# A minibinder against a Thermoprotei ZPR1-type zinc finger protein

Target, a ZPR1-type zinc finger domain-containing protein from Thermoprotei: MIILYLRVNMNMDRAPKLVSREVSTCPVCSTKSLTLEVYYYKIPLVNEVMITVGRCGTCGYRYTDIELLTYSKPKRYVLRVEGPDDLNALVVKSSKAIVKIPELGIEIYPGPMAYGYITTVDGVLERVLDVFPTECGEVCEGRRREIEEAMEGKRKFTLVLEDPQGKSAIVHKEKGRVIVEELPKATQP

Starting binder, 84 residues: RRVLRLARRILRFLDDFQDPQFQTEFLRLLMLVTDVDSFRTPNGGFFSVPPPRRVRVPWDVTLRIRDDDGRVKEIRVGRRRARR

Predicted complex (target, then binder):
Amino acid sequence: MIILYLRVNMNMDRAPKLVSREVSTCPVCSTKSLTLEVYYYKIPLVNEVMITVGRCGTCGYRYTDIELLTYSKPKRYVLRVEGPDDLNALVVKSSKAIVKIPELGIEIYPGPMAYGYITTVDGVLERVLDVFPTECGEVCEGRRREIEEAMEGKRKFTLVLEDPQGKSAIVHKEKGRVIVEELPKATQP
Amino acid sequence: RRVLRLARRILRFLDDFQDPQFQTEFLRLLMLVTDVDSFRTPNGGFFSVPPPRRVRVPWDVTLRIRDDDGRVKEIRVGRRRARR
């Protein structure tokens, strides 16, 4: 493999802008070595995002989050995935979004330190597989195989994101393919 | 290998935009948020960051799986110390 140096044509007006930087306690090694940086960036077709990157100088732990700046209402994003264009759609999942694959009975609920990320739909499936424990029985193994088939385009499915802050996105090259619904406001007693 | 596969998927998406300046800026962003050490661009270029040291990732999620009988199995993934 030949690795070439890409000369990045840096335009300082288009680079991510560092908004803040602080040092916090690393959740993995418990040292006060986790540098958290927050960046602002405007992604064409997605809009403005805030990016949080954490890196522990002691143990190498990384944390990432990304969220859209222009939405605050709870939202559901739905994409029926039937072909390669659907698998290649761009996904921005904030750290607070729930990932669901209803046909497979799979739901992933985030905790306080869950990641946000940007990837493709098949990249979301890859991250879903990463959540599966090594040993969880025959049902898990069946679902793992179904997800692998879905990543290969051999199984149709529905990707659902539910974001209580509405700061996620699914971007498809074909307009109208992604359904965005406002979620009912949850009333906490 | 996972890193290379993710990078190729991202590069395919970037080809849809066709703007070299956007592709460069977008790749910088993706390396910040995708845990990707390096990848090739469609024009033969290469981005890299220093490889991360050992990375332990506390996913901090709950996986919920419904079986064919409708029973739900919840699995806490990522180790968190319980409050006492």

The binder's first helix lies against target L90, T120 and E126, and its second against target Y41, I43 and P44. Its second strand pairs with the target backbone from G105 to G111. Structures and effects all come from comparing computed models, and none is measured.

Every mutation is in the binder. Each mutant is built on and compared with the template, meaning the best design so far.

## The strand pairing and neighboring loops

V33→I, F46→L and R64→K together make predicted binding no different, so the template stays. I33 settles against target I51 and I118, while position 46 has no lasting contact either way. K64 keeps the backbone hydrogen bond to target E107 but gives up arginine's salt bridge there and its hydrogen bond to target Y109. Gains and losses may cancel.

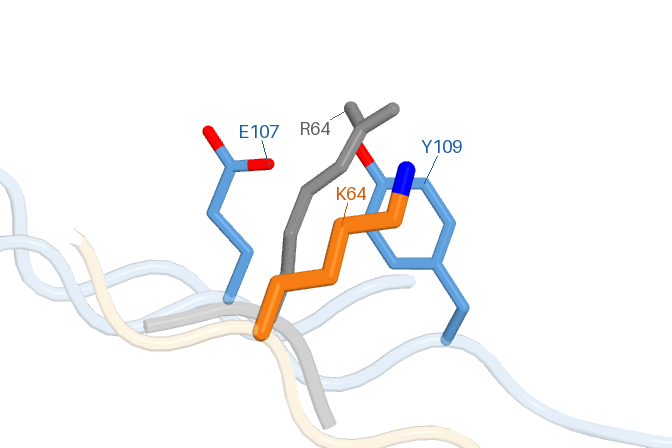
R64→K beside target E107 and Y109, with the old side chain gray, the new one orange and target residues blue. Each close-up shows one of several predicted models, with close polar atoms joined by dashes; some don't hold up in repeat predictions, and the text doesn't count them.

The mutant with Q21→E, F46→R and W59→I is modelled as equivalent to the template and is set aside. Positions 21 and 46 hardly engage the target, and I59 rests on target D130 as tryptophan did. The binder shifts, and its D16 gains a salt bridge to target K173, without net benefit.

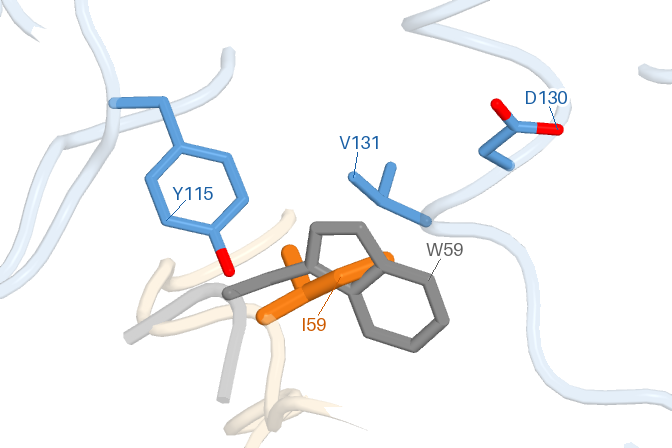
W59→I with target Y115, D130 and V131.

## The two helices

The thing to know about R12→Q is that it leaves the predicted interaction about where it was. Neither side chain holds a steady contact from this spot on the first helix in these models, which probably explains the indifference. R12 stays.

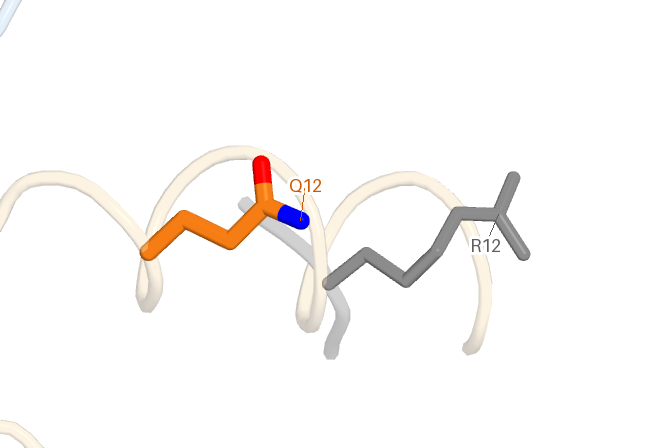
R12→Q, with the old binder overlaid on the new pose and no target residue near enough to draw.

With F22→I and R56→I introduced, predicted affinity rises, and this becomes the template. I22, on the second helix, sits against target P44 as phenylalanine did. I56, on the first strand, grazes target V28 and Y61, where arginine had no stable partner. The pose also shifts, adding first-helix packing on target T119, G123 and E126. Neither mutation can be credited alone.

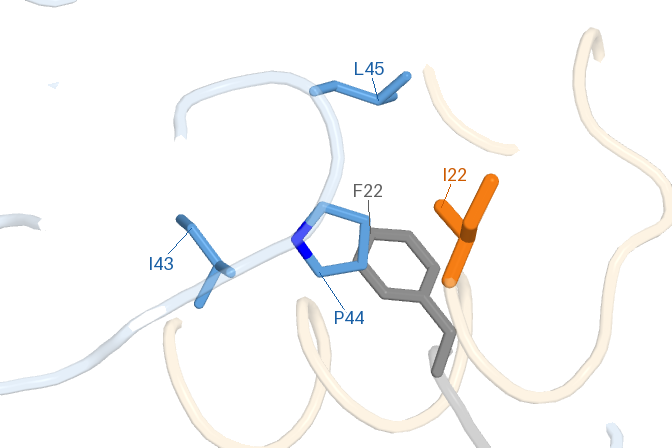
F22→I with target I43, P44 and L45.

F26→Y makes predicted binding stronger and is carried forward. The ring still lies against target I43 and L90, trades contact with target L45 for P44, and now hydrogen-bonds to the P44 backbone. The likely advantage is that tyrosine preserves hydrophobic packing while its hydroxyl finds a polar partner.

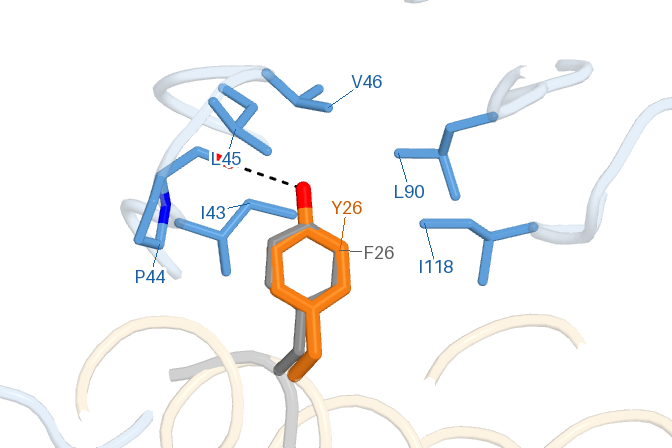
F26→Y among target I43, P44, L45, V46, L90 and I118.

## The strands and the loop between them

The I56→T, R64→K and R66→E mutant comes out worse than the template in the models and is dropped. T56 loses the light touch on target Y61, and K64 again forfeits the salt bridge to target E107. E66 keeps arginine's contacts, including backbone hydrogen bonds to target G105 and R143. Binder V57 and P58 also slip off target Y115 and Y61. Since K64 appeared earlier in a neutral mutant, its lost salt bridge may not be the whole explanation.

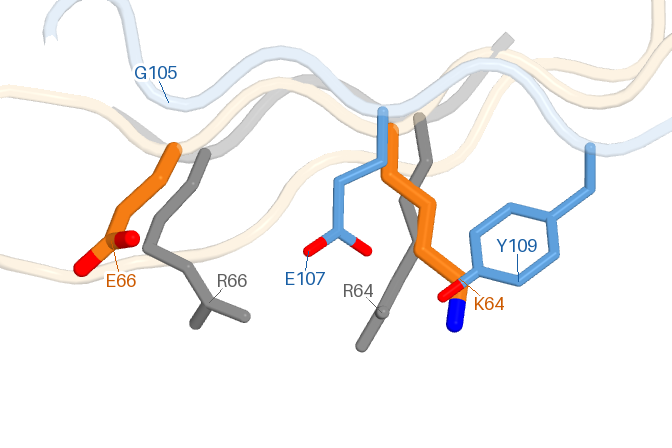
R64→K and R66→E along target G105, E107 and Y109.

The thing to know about D60→E is that it weakens the modelled interaction, so D60 stays. This loop residue keeps its backbone pairing with target G111, but loses its packing there and its hydrogen bond to the target M113 backbone. The charge is unchanged, so the extra methylene probably puts the carboxylate out of position.

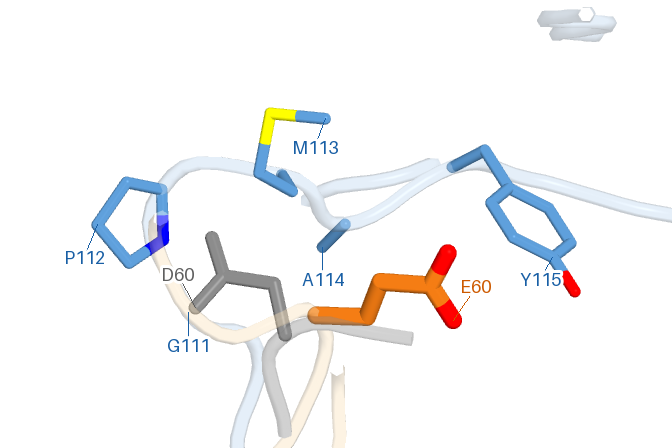
D60→E beside target G111, P112, M113, A114 and Y115.

## The first helix and the third strand

With L6→E introduced, predicted affinity holds steady, and L6 is retained. Glutamate still packs on target T119, adding a hydrogen bond to it and a salt bridge to target R127. However, binder R12 and F13 lose backbone hydrogen bonds to target N88, and binder R2 comes near the like-charged R127. These changes may offset the new bonds.

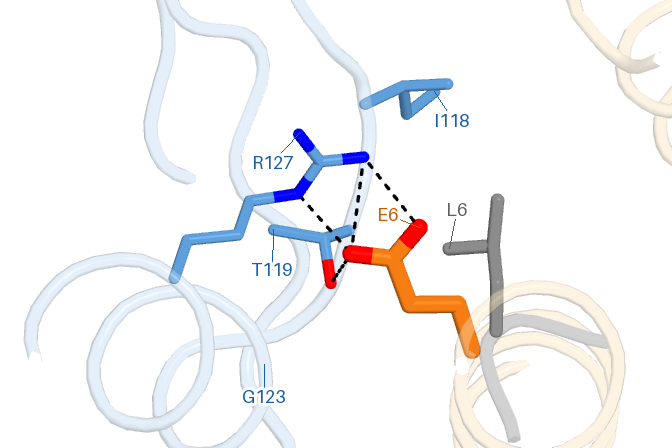
L6→E with target I118, T119, G123 and R127.

D16→S with V77→I makes predicted binding weaker, and both are discarded. Serine still touches target K173 but cannot form aspartate's salt bridge, though it removes a like-charge encounter with target D85. I77 meets target V131 as valine did. The lost ion pair is a plausible cause, but the mutations are not separated, and packing on target I118 and Y61 also disappears.

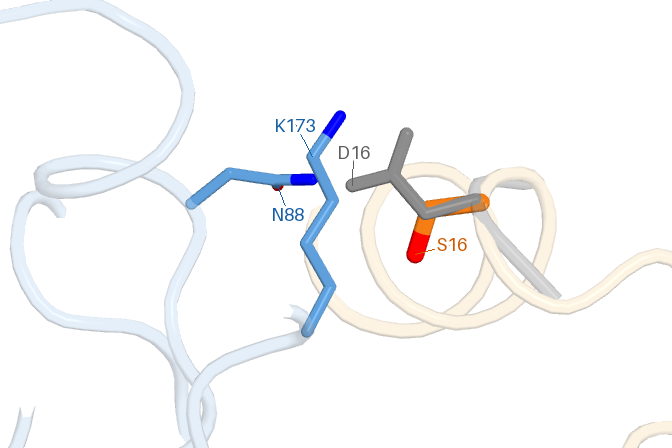
D16→S near target N88 and K173.

## The first strand and the second helix

The P58→L mutant is predicted to bind better and becomes the template. Leucine keeps proline's packing on target V28 and Y61 and adds a backbone hydrogen bond to target Y115. Proline has no amide hydrogen and restricts the backbone, so replacing it may be what allows that bond.

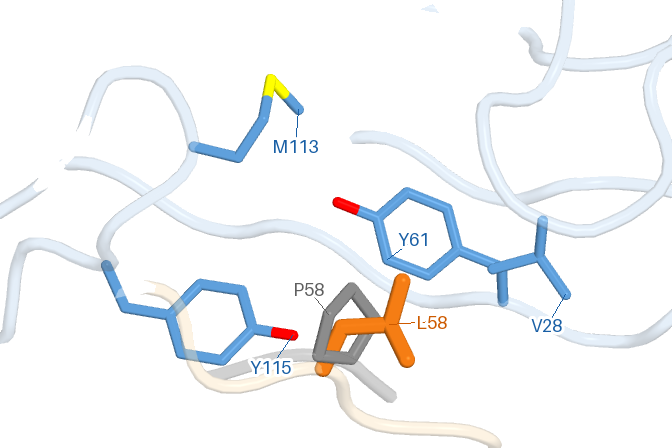
P58→L with target V28, Y61, M113 and Y115.

The thing to know about L32→Y is that it leaves the predicted interaction essentially alone. Tyrosine keeps target P16 and Y39 but loses leucine's contacts with target I51 and V53. Nearby, binder R28 gains a hydrogen bond to target Y41, perhaps compensating. The template keeps L32.

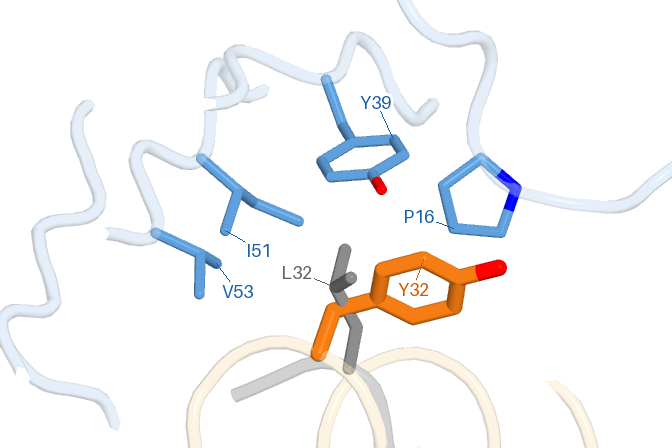
L32→Y among target P16, Y39, I51 and V53.

## The long loop and the second strand

With D35→G and R66→T introduced, computed affinity is about unchanged, and the template stands. Glycine gives up a salt bridge to target R55, which seems dispensable. T66 no longer packs on target G105 but preserves the backbone hydrogen bonds to it and to target R143, suggesting that the main chain does the work here.

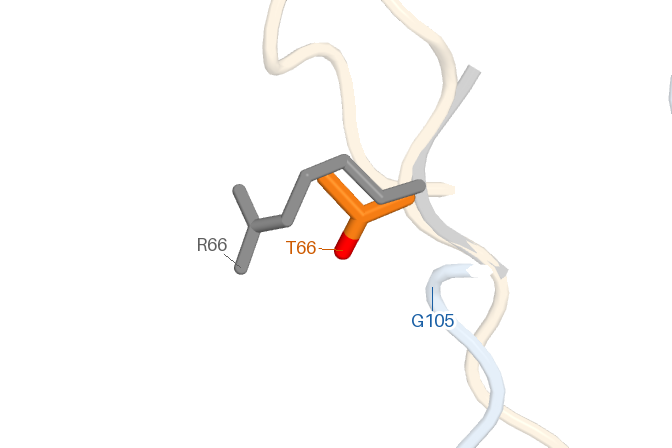
R66→T beside target G105.

R40→L with L63→K makes predicted binding far weaker, and neither is kept. R40 packed on target I3 and Y5 and paired with the backbone of target L4 and Y5, while L63 lay against target F132. Both replacements lose steady contact, and the pose shifts. A charged lysine likely suits that hydrophobic surface poorly, but the lost loop contacts could also contribute.

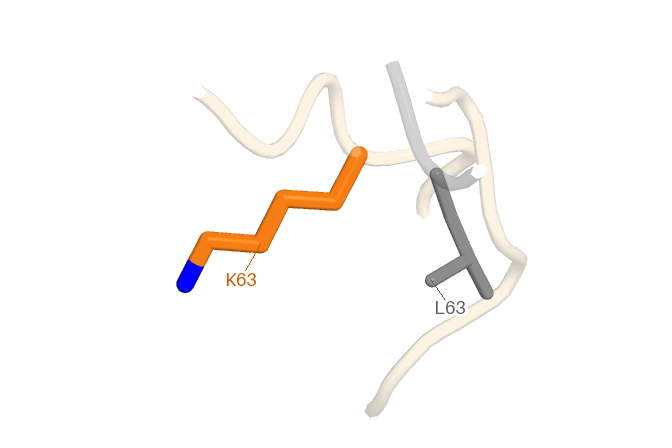
L63→K, with the old binder overlaid on the new pose and no target residue near enough to draw.

## Both helices and the second strand

The mutant carrying I10→V, E25→P and R66→T is modelled as better and takes over as the template. V10 packs on target L90, where isoleucine met target T119. P25 gives up glutamate's salt bridge to target R14 and side-chain hydrogen bond to target Y41, but nestles against target Y41, I43 and P44. A compact nonpolar ring may suit that patch. T66 again keeps its backbone bonds, and no mutation is isolated as the cause.

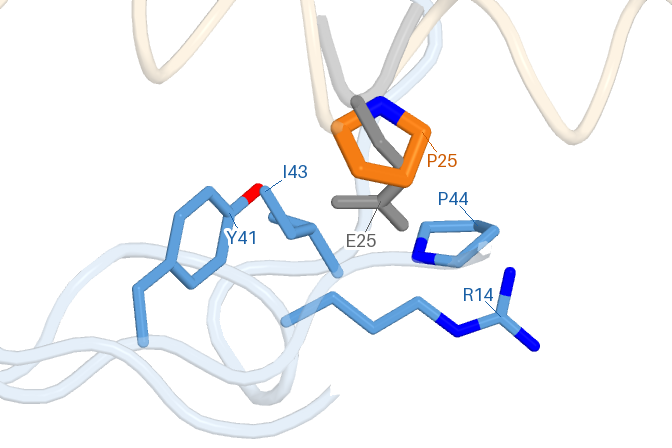
E25→P with target R14, Y41, I43 and P44.

The thing to know about I65→Q is that it greatly weakens the predicted interaction, so I65 stays. Isoleucine reaches from the second strand to target F132, V139 and C140. With glutamine, the binder cannot be placed reliably, so its new contacts are unknown. A polar amide is probably a poor substitute in this hydrophobic cluster.

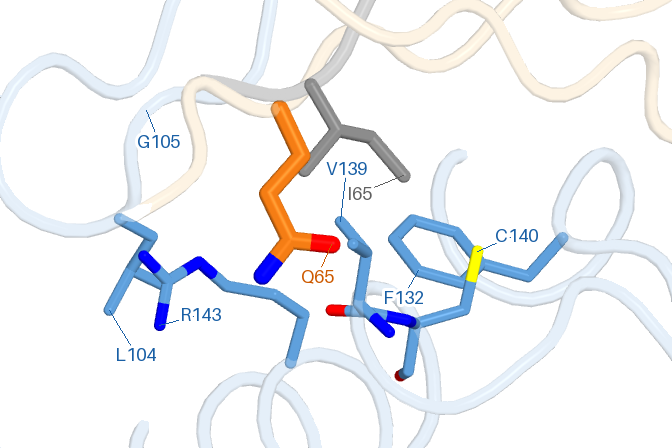
I65→Q overlaid on the earlier design's pose, with target L104, G105, F132, V139, C140 and R143.

## The whole interface

The best design carries I10→V, F22→I, E25→P, F26→Y, R56→I, P58→L and R66→T. It is predicted to bind far better than the starting binder, with a confidently modelled interface.

Final sequence: RRVLRLARRVLRFLDDFQDPQIQTPYLRLLMLVTDVDSFRTPNGGFFSVPPPRRVIVLWDVTLRITDDDGRVKEIRVGRRRARR

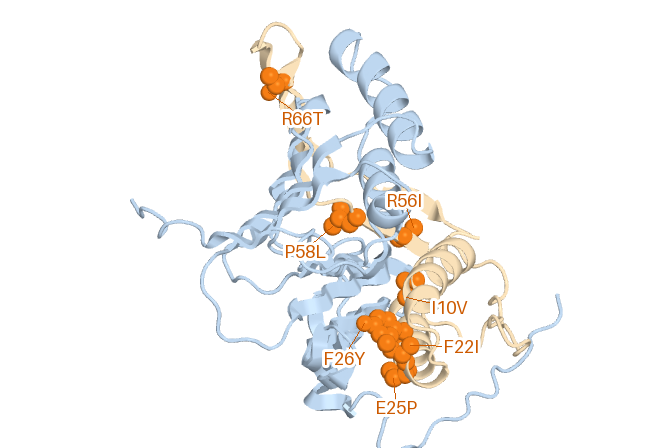
The final complex, with the target pale blue, the binder pale orange and side chains that differ from the start as orange spheres.

The predictions favor a strand paired with target G105 to G111, with hydrophobic side chains at binder 65 and probably 63 facing target F132. Binder 66 can vary while its backbone bonds persist. Binder 60 prefers aspartate to glutamate, and leucine at 58 does better than proline beside target Y61 and Y115.

On the helices, the models favor nonpolar packing around target Y41, I43, P44 and L90. Tyrosine at binder 26 adds a hydrogen bond to that packing, while V10, I22 and P25 are supported only in combinations. Binder R2, R5, R9 and R12 complement target D122, E126 and D130, although extra salt bridges do not reliably help.

Avoid polar residues against the target F132 patch and a longer acid at binder 60. Be cautious about replacing binder D16, R40 or R64, since each is changed in a mutant predicted to bind more weakly.